Fitting a nanobody to a Hymenobacter DUF541 protein

A phenylalanine on a loop of the DUF541 domain-containing protein from Hymenobacter is the landmark of this binding site, with the starting nanobody's CDR1 and CDR2 loops gathered around it. Every structure and outcome described here comes from computation, and none has been measured.

Target sequence: MKKLLLLGGCLWALAAQPARAQSHPDVVVLKVLESQLATRIVIARNWGFPEELNVTAGLTGNEATVAQESAKKIQQVLTKLYEQGYAIKSTFGGSAGSPSTLVLVKE

Starting nanobody: QVQLQESGGGLVQAGGSLRLSCAASGNTFSTSPMGWYRQAPGKEREFVAAISSGGSTKYADSVKGRFTISRDNAKNTVYLQMNSLKPEDTAVYYCASGAELYWGQGTQVTVSS

Co-folded model of the target and the binder:
Amino acid sequence: MKKLLLLGGCLWALAAQPARAQSHPDVVVLKVLESQLATRIVIARNWGFPEELNVTAGLTGNEATVAQESAKKIQQVLTKLYEQGYAIKSTFGGSAGSPSTLVLVKE
Amino acid sequence: QVQLQESGGGLVQAGGSLRLSCAASGNTFSTSPMGWYRQAPGKEREFVAAISSGGSTKYADSVKGRFTISRDNAKNTVYLQMNSLKPEDTAVYYCASGAELYWGQGTQVTVSS
């Protein structure tokens, strides 16, 4: 739940947040690095070590195979995060060929 | 899919030791980071320890020097050696894999004074 807990009358409340009571930030960053024959998915959390998932074409695969398998992996990761209470807060990417980044937060 | 099963919890007196185990099945365990988390009644789940696929470790400040995380890739198992246990270590301990995408069911640790 996103309530802006405004200190009433605060003229800078738009940019300021009250000090958080004792909870930890709960943010997940997902990076998707795509090439024609491979996709790397990086998952990072606050506390542990990042996970990498790799999808490659292999000997019999092609660009369409990688696209289908990477979409499935991304869907599975997002489904797990959603089940854990995360929602996508922001997405961004660079120019063409740059990684796509998803920022997810949990209330 | 990865399935995780914790074991080794129980009742122990303050100052004692326990060793938790987490057996992983499914995906490639040796390439995934692993971690331990705990949740005491009425509190949020908190980080305890993590180990990278290459064996690098991280610990919460509250357990540094007392707890040791390790992994045995041949057995697809991660361990938490807990020494000098305190009543405040009482919690359900959870194993997590793949940057916390997968969780075990938890094992209870109770430290009596």

That phenylalanine is target F49, and the binder's P33, A50, S52, S56 and K58 all lie against it. Nearby, framework residue F47 meets target W47. The binder's CDR3 covers more varied ground: the charged R45 and E51, the strand residue I43, and a helical patch of V77, K80, L81 and Q84. Each variant is built on the best design so far, called the reference, and compared with it.

The first variant is I51->L + G98->A. Binder I51, in CDR2, only grazes target F49, and G98, in CDR3, only grazes target E51. The pair is expected to reduce affinity sharply, and no reliable binding pose emerges. Such faint contacts explain little, though either swap might disturb the shape of its loop.

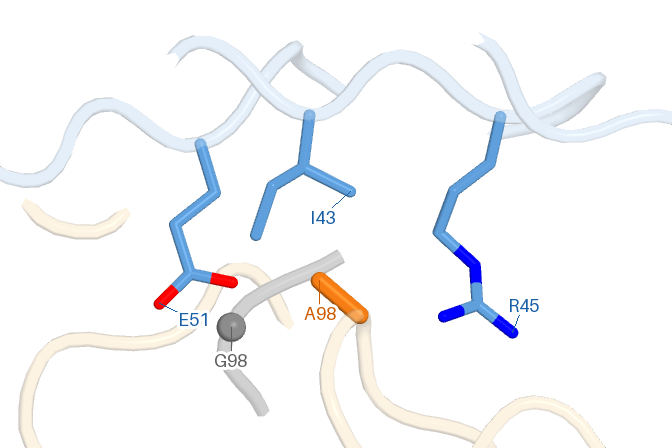
G98->A near target I43, R45 and E51, with the old side chain in gray, the new one in orange and target residues in blue. Each close-up shows one of several predicted models, with close polar atoms joined by dashes; some don't hold up in repeat predictions, and the text doesn't count them.

Next comes P33->S + A99->L + E100->Y. P33 rests on target F49 and E51, A99 fits against I43 and E51, and E100 forms a salt bridge with R45. A large loss of affinity is predicted, with no dependable pose. Crowding at 99, the lost charge pair or a looser CDR1 could each be responsible.

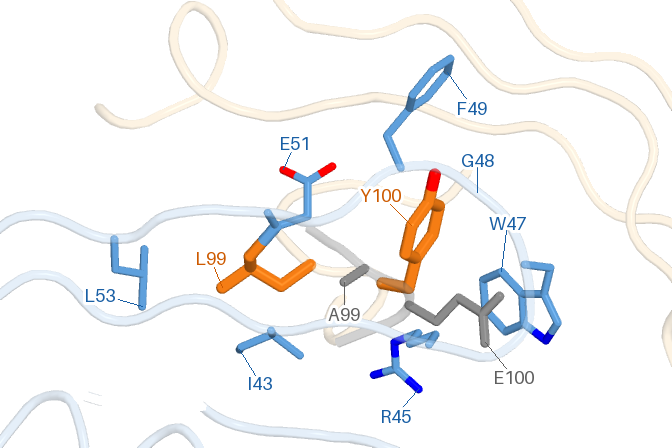
E100->Y and A99->L beside target I43, R45, W47, F49 and E51.

In P33->I + Y102->K, the binder trades the proline lying on target F49 and E51 and the tyrosine lying on K80. This is expected to reduce affinity greatly, and the nanobody cannot be placed with confidence. A lysine beside target K80 may be repelled, and isoleucine may fit poorly where the compact proline sits.

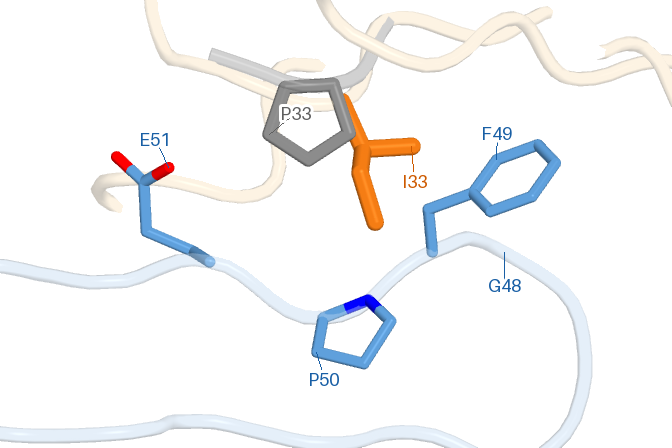
P33->I laid onto the reference pose, near target G48, F49, P50 and E51.

S56->R + T57->M + A99->S spans CDR2 and CDR3. S56 leans on target F49, T57 hardly reaches it, and A99 touches I43 and E51 while its backbone hydrogen-bonds to R45. The combination is expected to enhance affinity and becomes the reference. S99 keeps alanine's contacts and adds side-chain and backbone hydrogen bonds to target E51, while R56 and M57 meet F49 much as their predecessors do. Elsewhere, binder G98 gains a backbone bond to E51 and K58 settles against target G48, though E100 and L101 give up some contacts. A small hydroxyl beside a carboxylate is a plausible source of the gain, but the swaps are not tested separately.

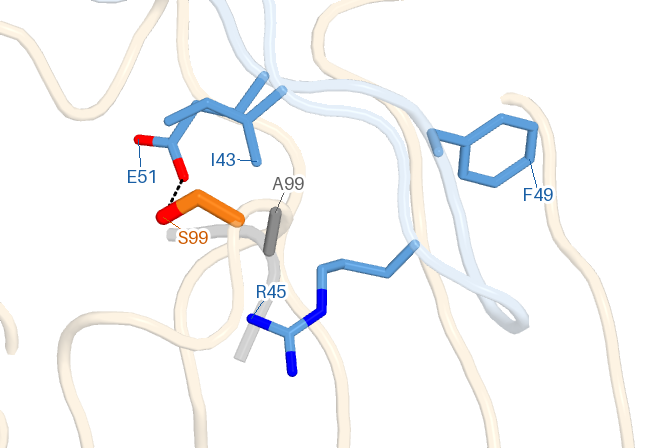
A99->S among target I43, R45, F49 and E51.

L101->P replaces the CDR3 leucine that sits against V77, K80 and L81 on the target's helix. Predicted affinity falls steeply, and no convincing complex forms. Proline probably cannot reach across this largely hydrophobic patch as leucine does, and it also constrains the backbone.

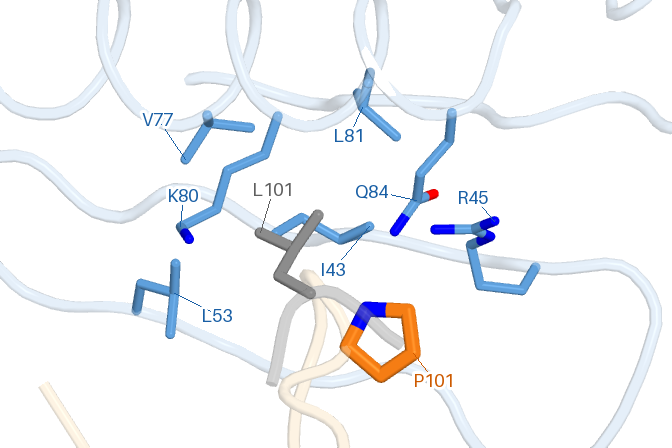
L101->P overlaid on the reference pose, facing target V77, K80, L81 and Q84.

S97->P changes a serine at the base of CDR3 that hydrogen-bonds to target E51. The swap is expected to enhance affinity, so it is carried forward. P97 only skims E51, and the backbone bond from binder G98 to E51 also disappears. The contacts do not explain the gain, although proline may help hold the loop in a useful shape.

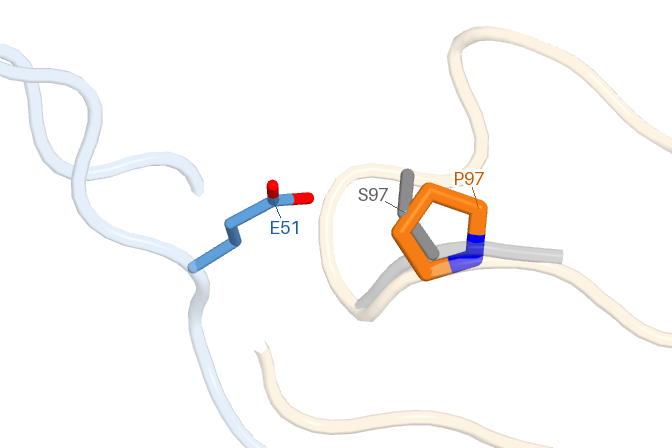
S97->P next to target E51.

With S32->D + I51->M + S99->F, both serines hydrogen-bonded to target E51 change, along with the isoleucine at the edge of F49. The result is a much lower expected affinity and no trustworthy pose. Aspartate could repel E51, and phenylalanine may be too bulky for the space beside target I43.

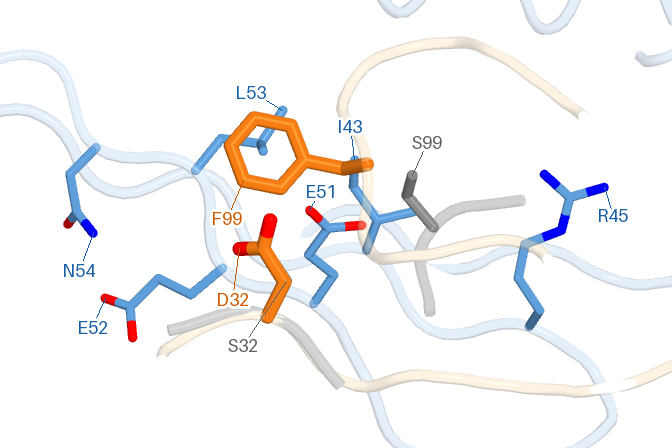
S99->F and S32->D laid onto the reference pose, near target I43, R45, E51 and L53.

R56->S + S99->L restores the original serine against target F49 and replaces the serine bonded to R45 and E51. Together they are expected to reduce affinity severely, leaving the binding pose unresolved. Because the starting design docks with S56, suspicion falls mainly on L99, which is larger than serine and has no hydroxyl to offer E51.

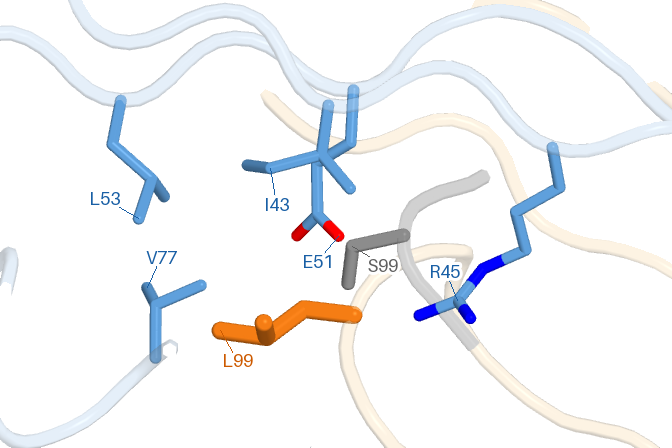
S99->L among target I43, R45, E51, L53 and V77.

S52->Y + K58->S alters CDR2, where both residues touch target F49 and K58 also hydrogen-bonds to the backbone of G48. Modelled affinity drops far below that of the reference, with no credible pose. Serine is probably too short to reach G48, while tyrosine may crowd F49.

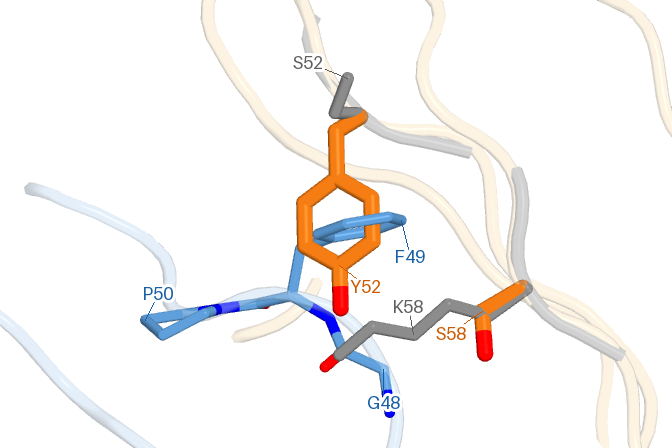
S52->Y and K58->S overlaid on the reference pose, beside target G48, F49 and P50.

In S32->T + P97->N + G98->S, the outgoing S32 hydrogen-bonds to target E51, P97 skims it, and G98 lightly touches I43, R45, F49 and E51. Affinity is expected to stay about the same, and the reference stands. T32 loses the bond to E51, N97 makes one, and S98 remains in light contact with the target. Gains and losses may simply cancel.

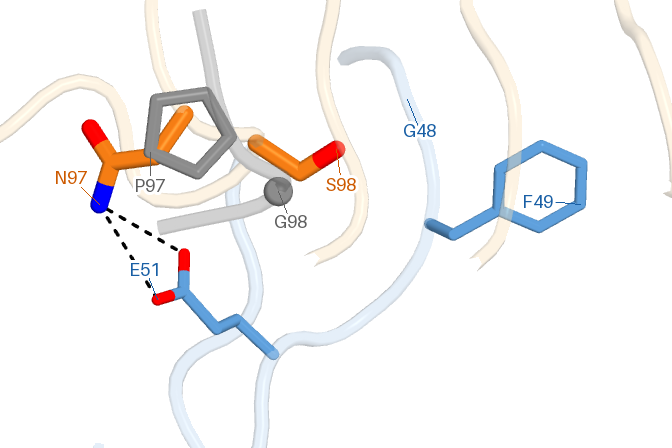
G98->S and P97->N near target G48, F49 and E51.

E100->L swaps the glutamate that lies along target R45, pairs with its charge and bonds through its backbone to Q84. This alone is expected to reduce affinity greatly. L100 still lies along R45, and its backbone bonds to R45 and Q84, but the salt bridge is gone. A purely hydrophobic side chain seems a poor partner for arginine's charged tip.

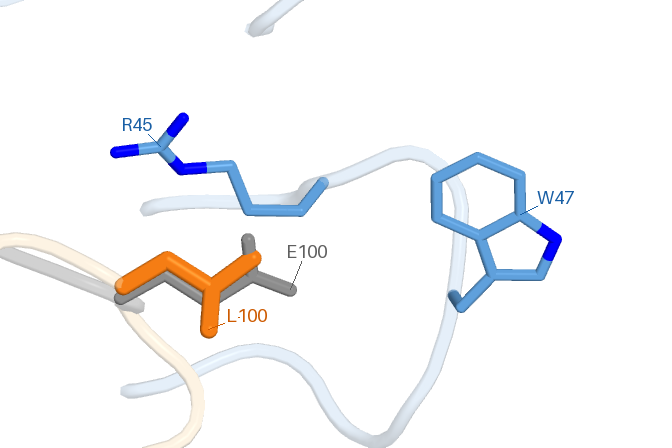
E100->L beside target R45 and W47.

E100->D + L101->I shortens the acid paired with target R45 and reshapes the side chain resting on V77 and L81. The prediction is a large reduction in affinity, without a reliable pose. Both swaps preserve chemical character, which suggests that reach or shape matters at one or both positions.

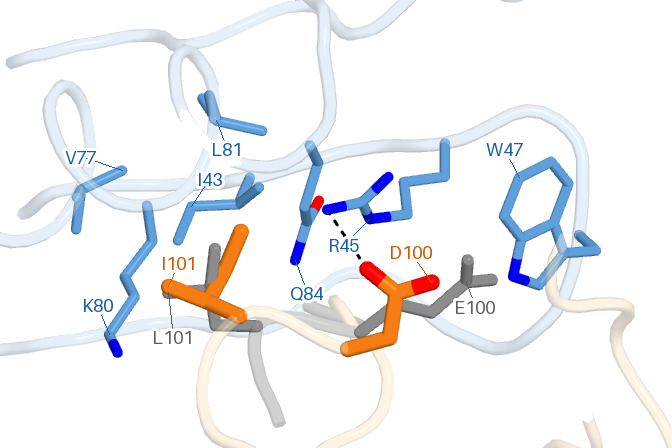
L101->I and E100->D with target R45, V77, K80, L81 and Q84.

G98->K puts a long, positive side chain where glycine brushes target I43, R45, F49 and E51. Expected affinity falls sharply, and the complex is no longer placed with confidence. Lysine may be too large for this spot, and target R45 could repel it.

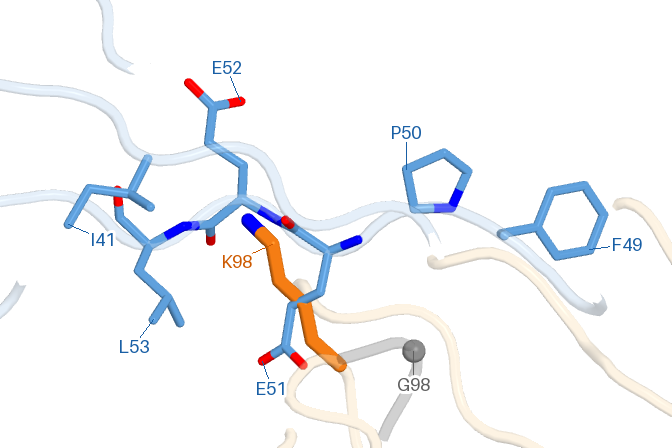
G98->K laid onto the reference pose, near target F49, P50, E51 and L53.

K58->S + L101->E changes the lysine that holds target G48 and F49 and the leucine on V77 and L81. The variant is expected to reduce affinity by a wide margin and yields no dependable pose. Pressing a carboxylate against hydrophobic residues is probably costly, and losing the bond to G48 may add to the cost.

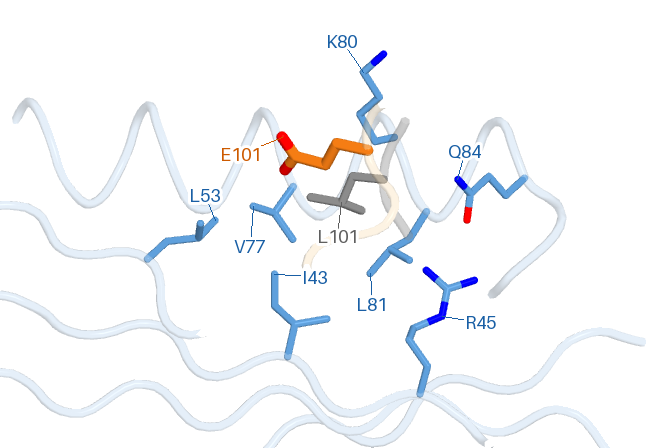
L101->E overlaid on the reference pose, facing target V77, K80, L81 and Q84.

I51->Y + S52->M + G98->P enlarges three binder residues. I51 grazes target F49, S52 sits against it, and G98 lies in light contact with I43, R45, F49 and E51. A steep loss of affinity is predicted, with no settled pose. Proline may force an unsuitable turn on CDR3, or the bulkier CDR2 may no longer accommodate F49.

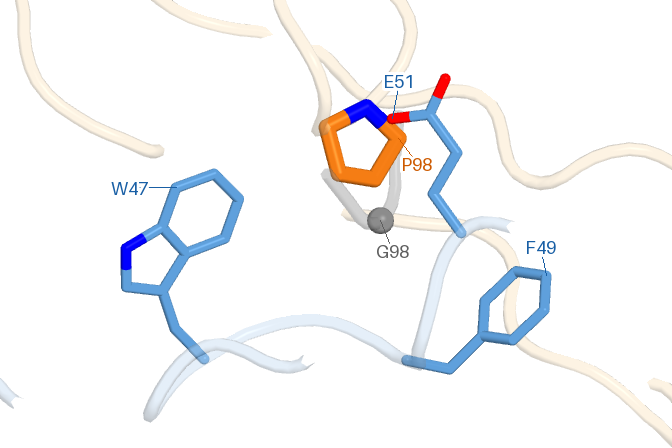
G98->P near target W47, F49 and E51.

S32->I + E100->Q replaces the serine hydrogen-bonded to target E51 and the glutamate salt-bridged to R45. The pair is expected to enhance affinity and becomes the new reference. I32 now rests against E51, while Q100 lies along R45 with backbone bonds to R45 and Q84. The salt bridge therefore appears dispensable here. Leucine makes similar contacts at 100 yet fares badly, so glutamine's length and polar tip may be what counts, although its contribution cannot be separated from that of I32.

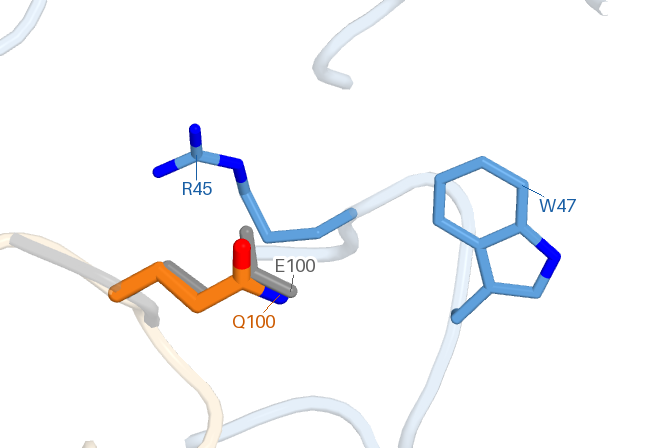
E100->Q beside target R45 and W47.

G98->E changes a glycine whose backbone, in this reference, hydrogen-bonds to target E51. The swap is expected to reduce affinity. E98 makes extensive contact with target I43, R45, G48, F49 and E51, including new hydrogen bonds. However, binder S99 loses its packing against I43 and E51, and Q100 loses its bond to Q84. The glutamate seems to win its contacts by displacing its neighbours.

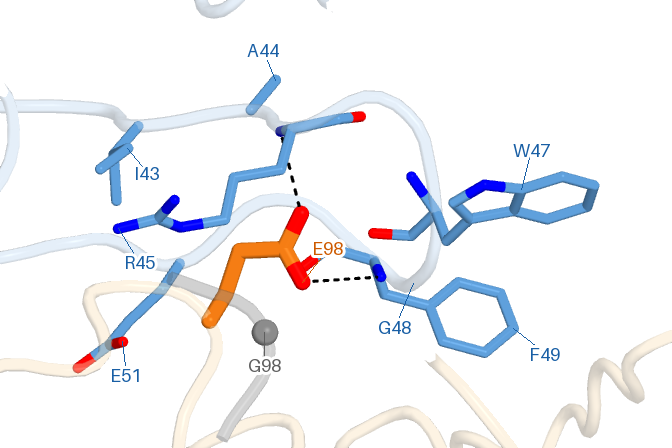
G98->E among target I43, R45, G48, F49 and E51.

S52->I + R56->L + K58->W puts hydrophobic side chains in place of the polar ones around target F49, including the lysine bonded to G48. Predicted affinity is much reduced. I52 and W58 still lie against F49, but L56 scarcely reaches it, and target G48 loses both the hydrogen bond and its contact with binder A50. Extra hydrophobic surface apparently cannot make up for that hold on the loop.

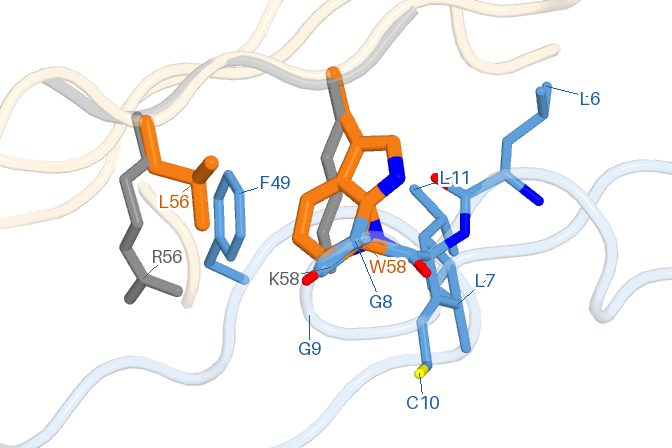
K58->W and R56->L, with the reference binder laid onto the new pose, near target F49 and L6 through L11.

Q100->H exchanges the glutamine that runs along target R45 and bonds through its backbone to R45 and Q84. A reduction in affinity is expected. H100 keeps the packing on R45 and the bond to Q84 but loses the backbone bond to R45. Its ring is polar, yet may follow the arginine less well than a flexible glutamine or glutamate.

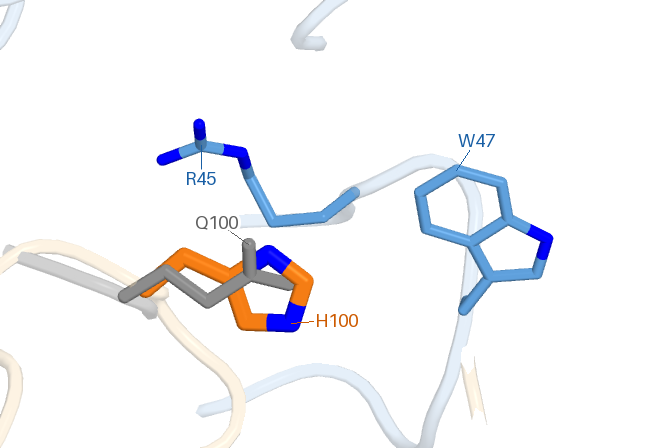
Q100->H beside target R45 and W47.

The best design overall carries S32->I + S56->R + T57->M + S97->P + A99->S + E100->Q. Together these swaps are expected to enhance affinity greatly over the start, though confidence in the modelled interface is only moderate.

Final nanobody: QVQLQESGGGLVQAGGSLRLSCAASGNTFSTIPMGWYRQAPGKEREFVAAISSGGRMKYADSVKGRFTISRDNAKNTVYLQMNSLKPEDTAVYYCAPGSQLYWGQGTQVTVSS

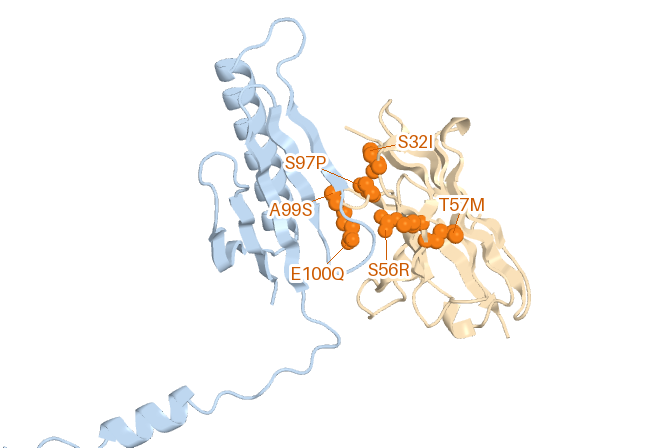
The whole final complex, with the target in pale blue, the binder in pale orange and side chains that differ from the start as orange spheres.

Around target F49, the predictions favor a close fit from the binder's compact P33, A50 and S52, with R56 alongside, K58 reaching the backbone of target G48, and F47 against target W47. Every variant that replaces P33, S52 or K58 fares much worse, although each also carries other swaps. Isoleucine at binder position 32 is favored in combination with glutamine at 100.

In CDR3, the predictions favor proline at 97, glycine at 98 (serine is tolerated in one combination), and a small residue at 99, preferably a serine that can hydrogen-bond to target E51. Position 100 does best with a flexible polar side chain of glutamine or glutamate length along target R45, and 101 with leucine against the helix. The choices to avoid are long charged side chains at 98, leucine or histidine at 100 and proline at 101, and probably also bulk at 99 and negative charge at 101. In these models, a well-seated CDR3 appears to matter more than added contacts.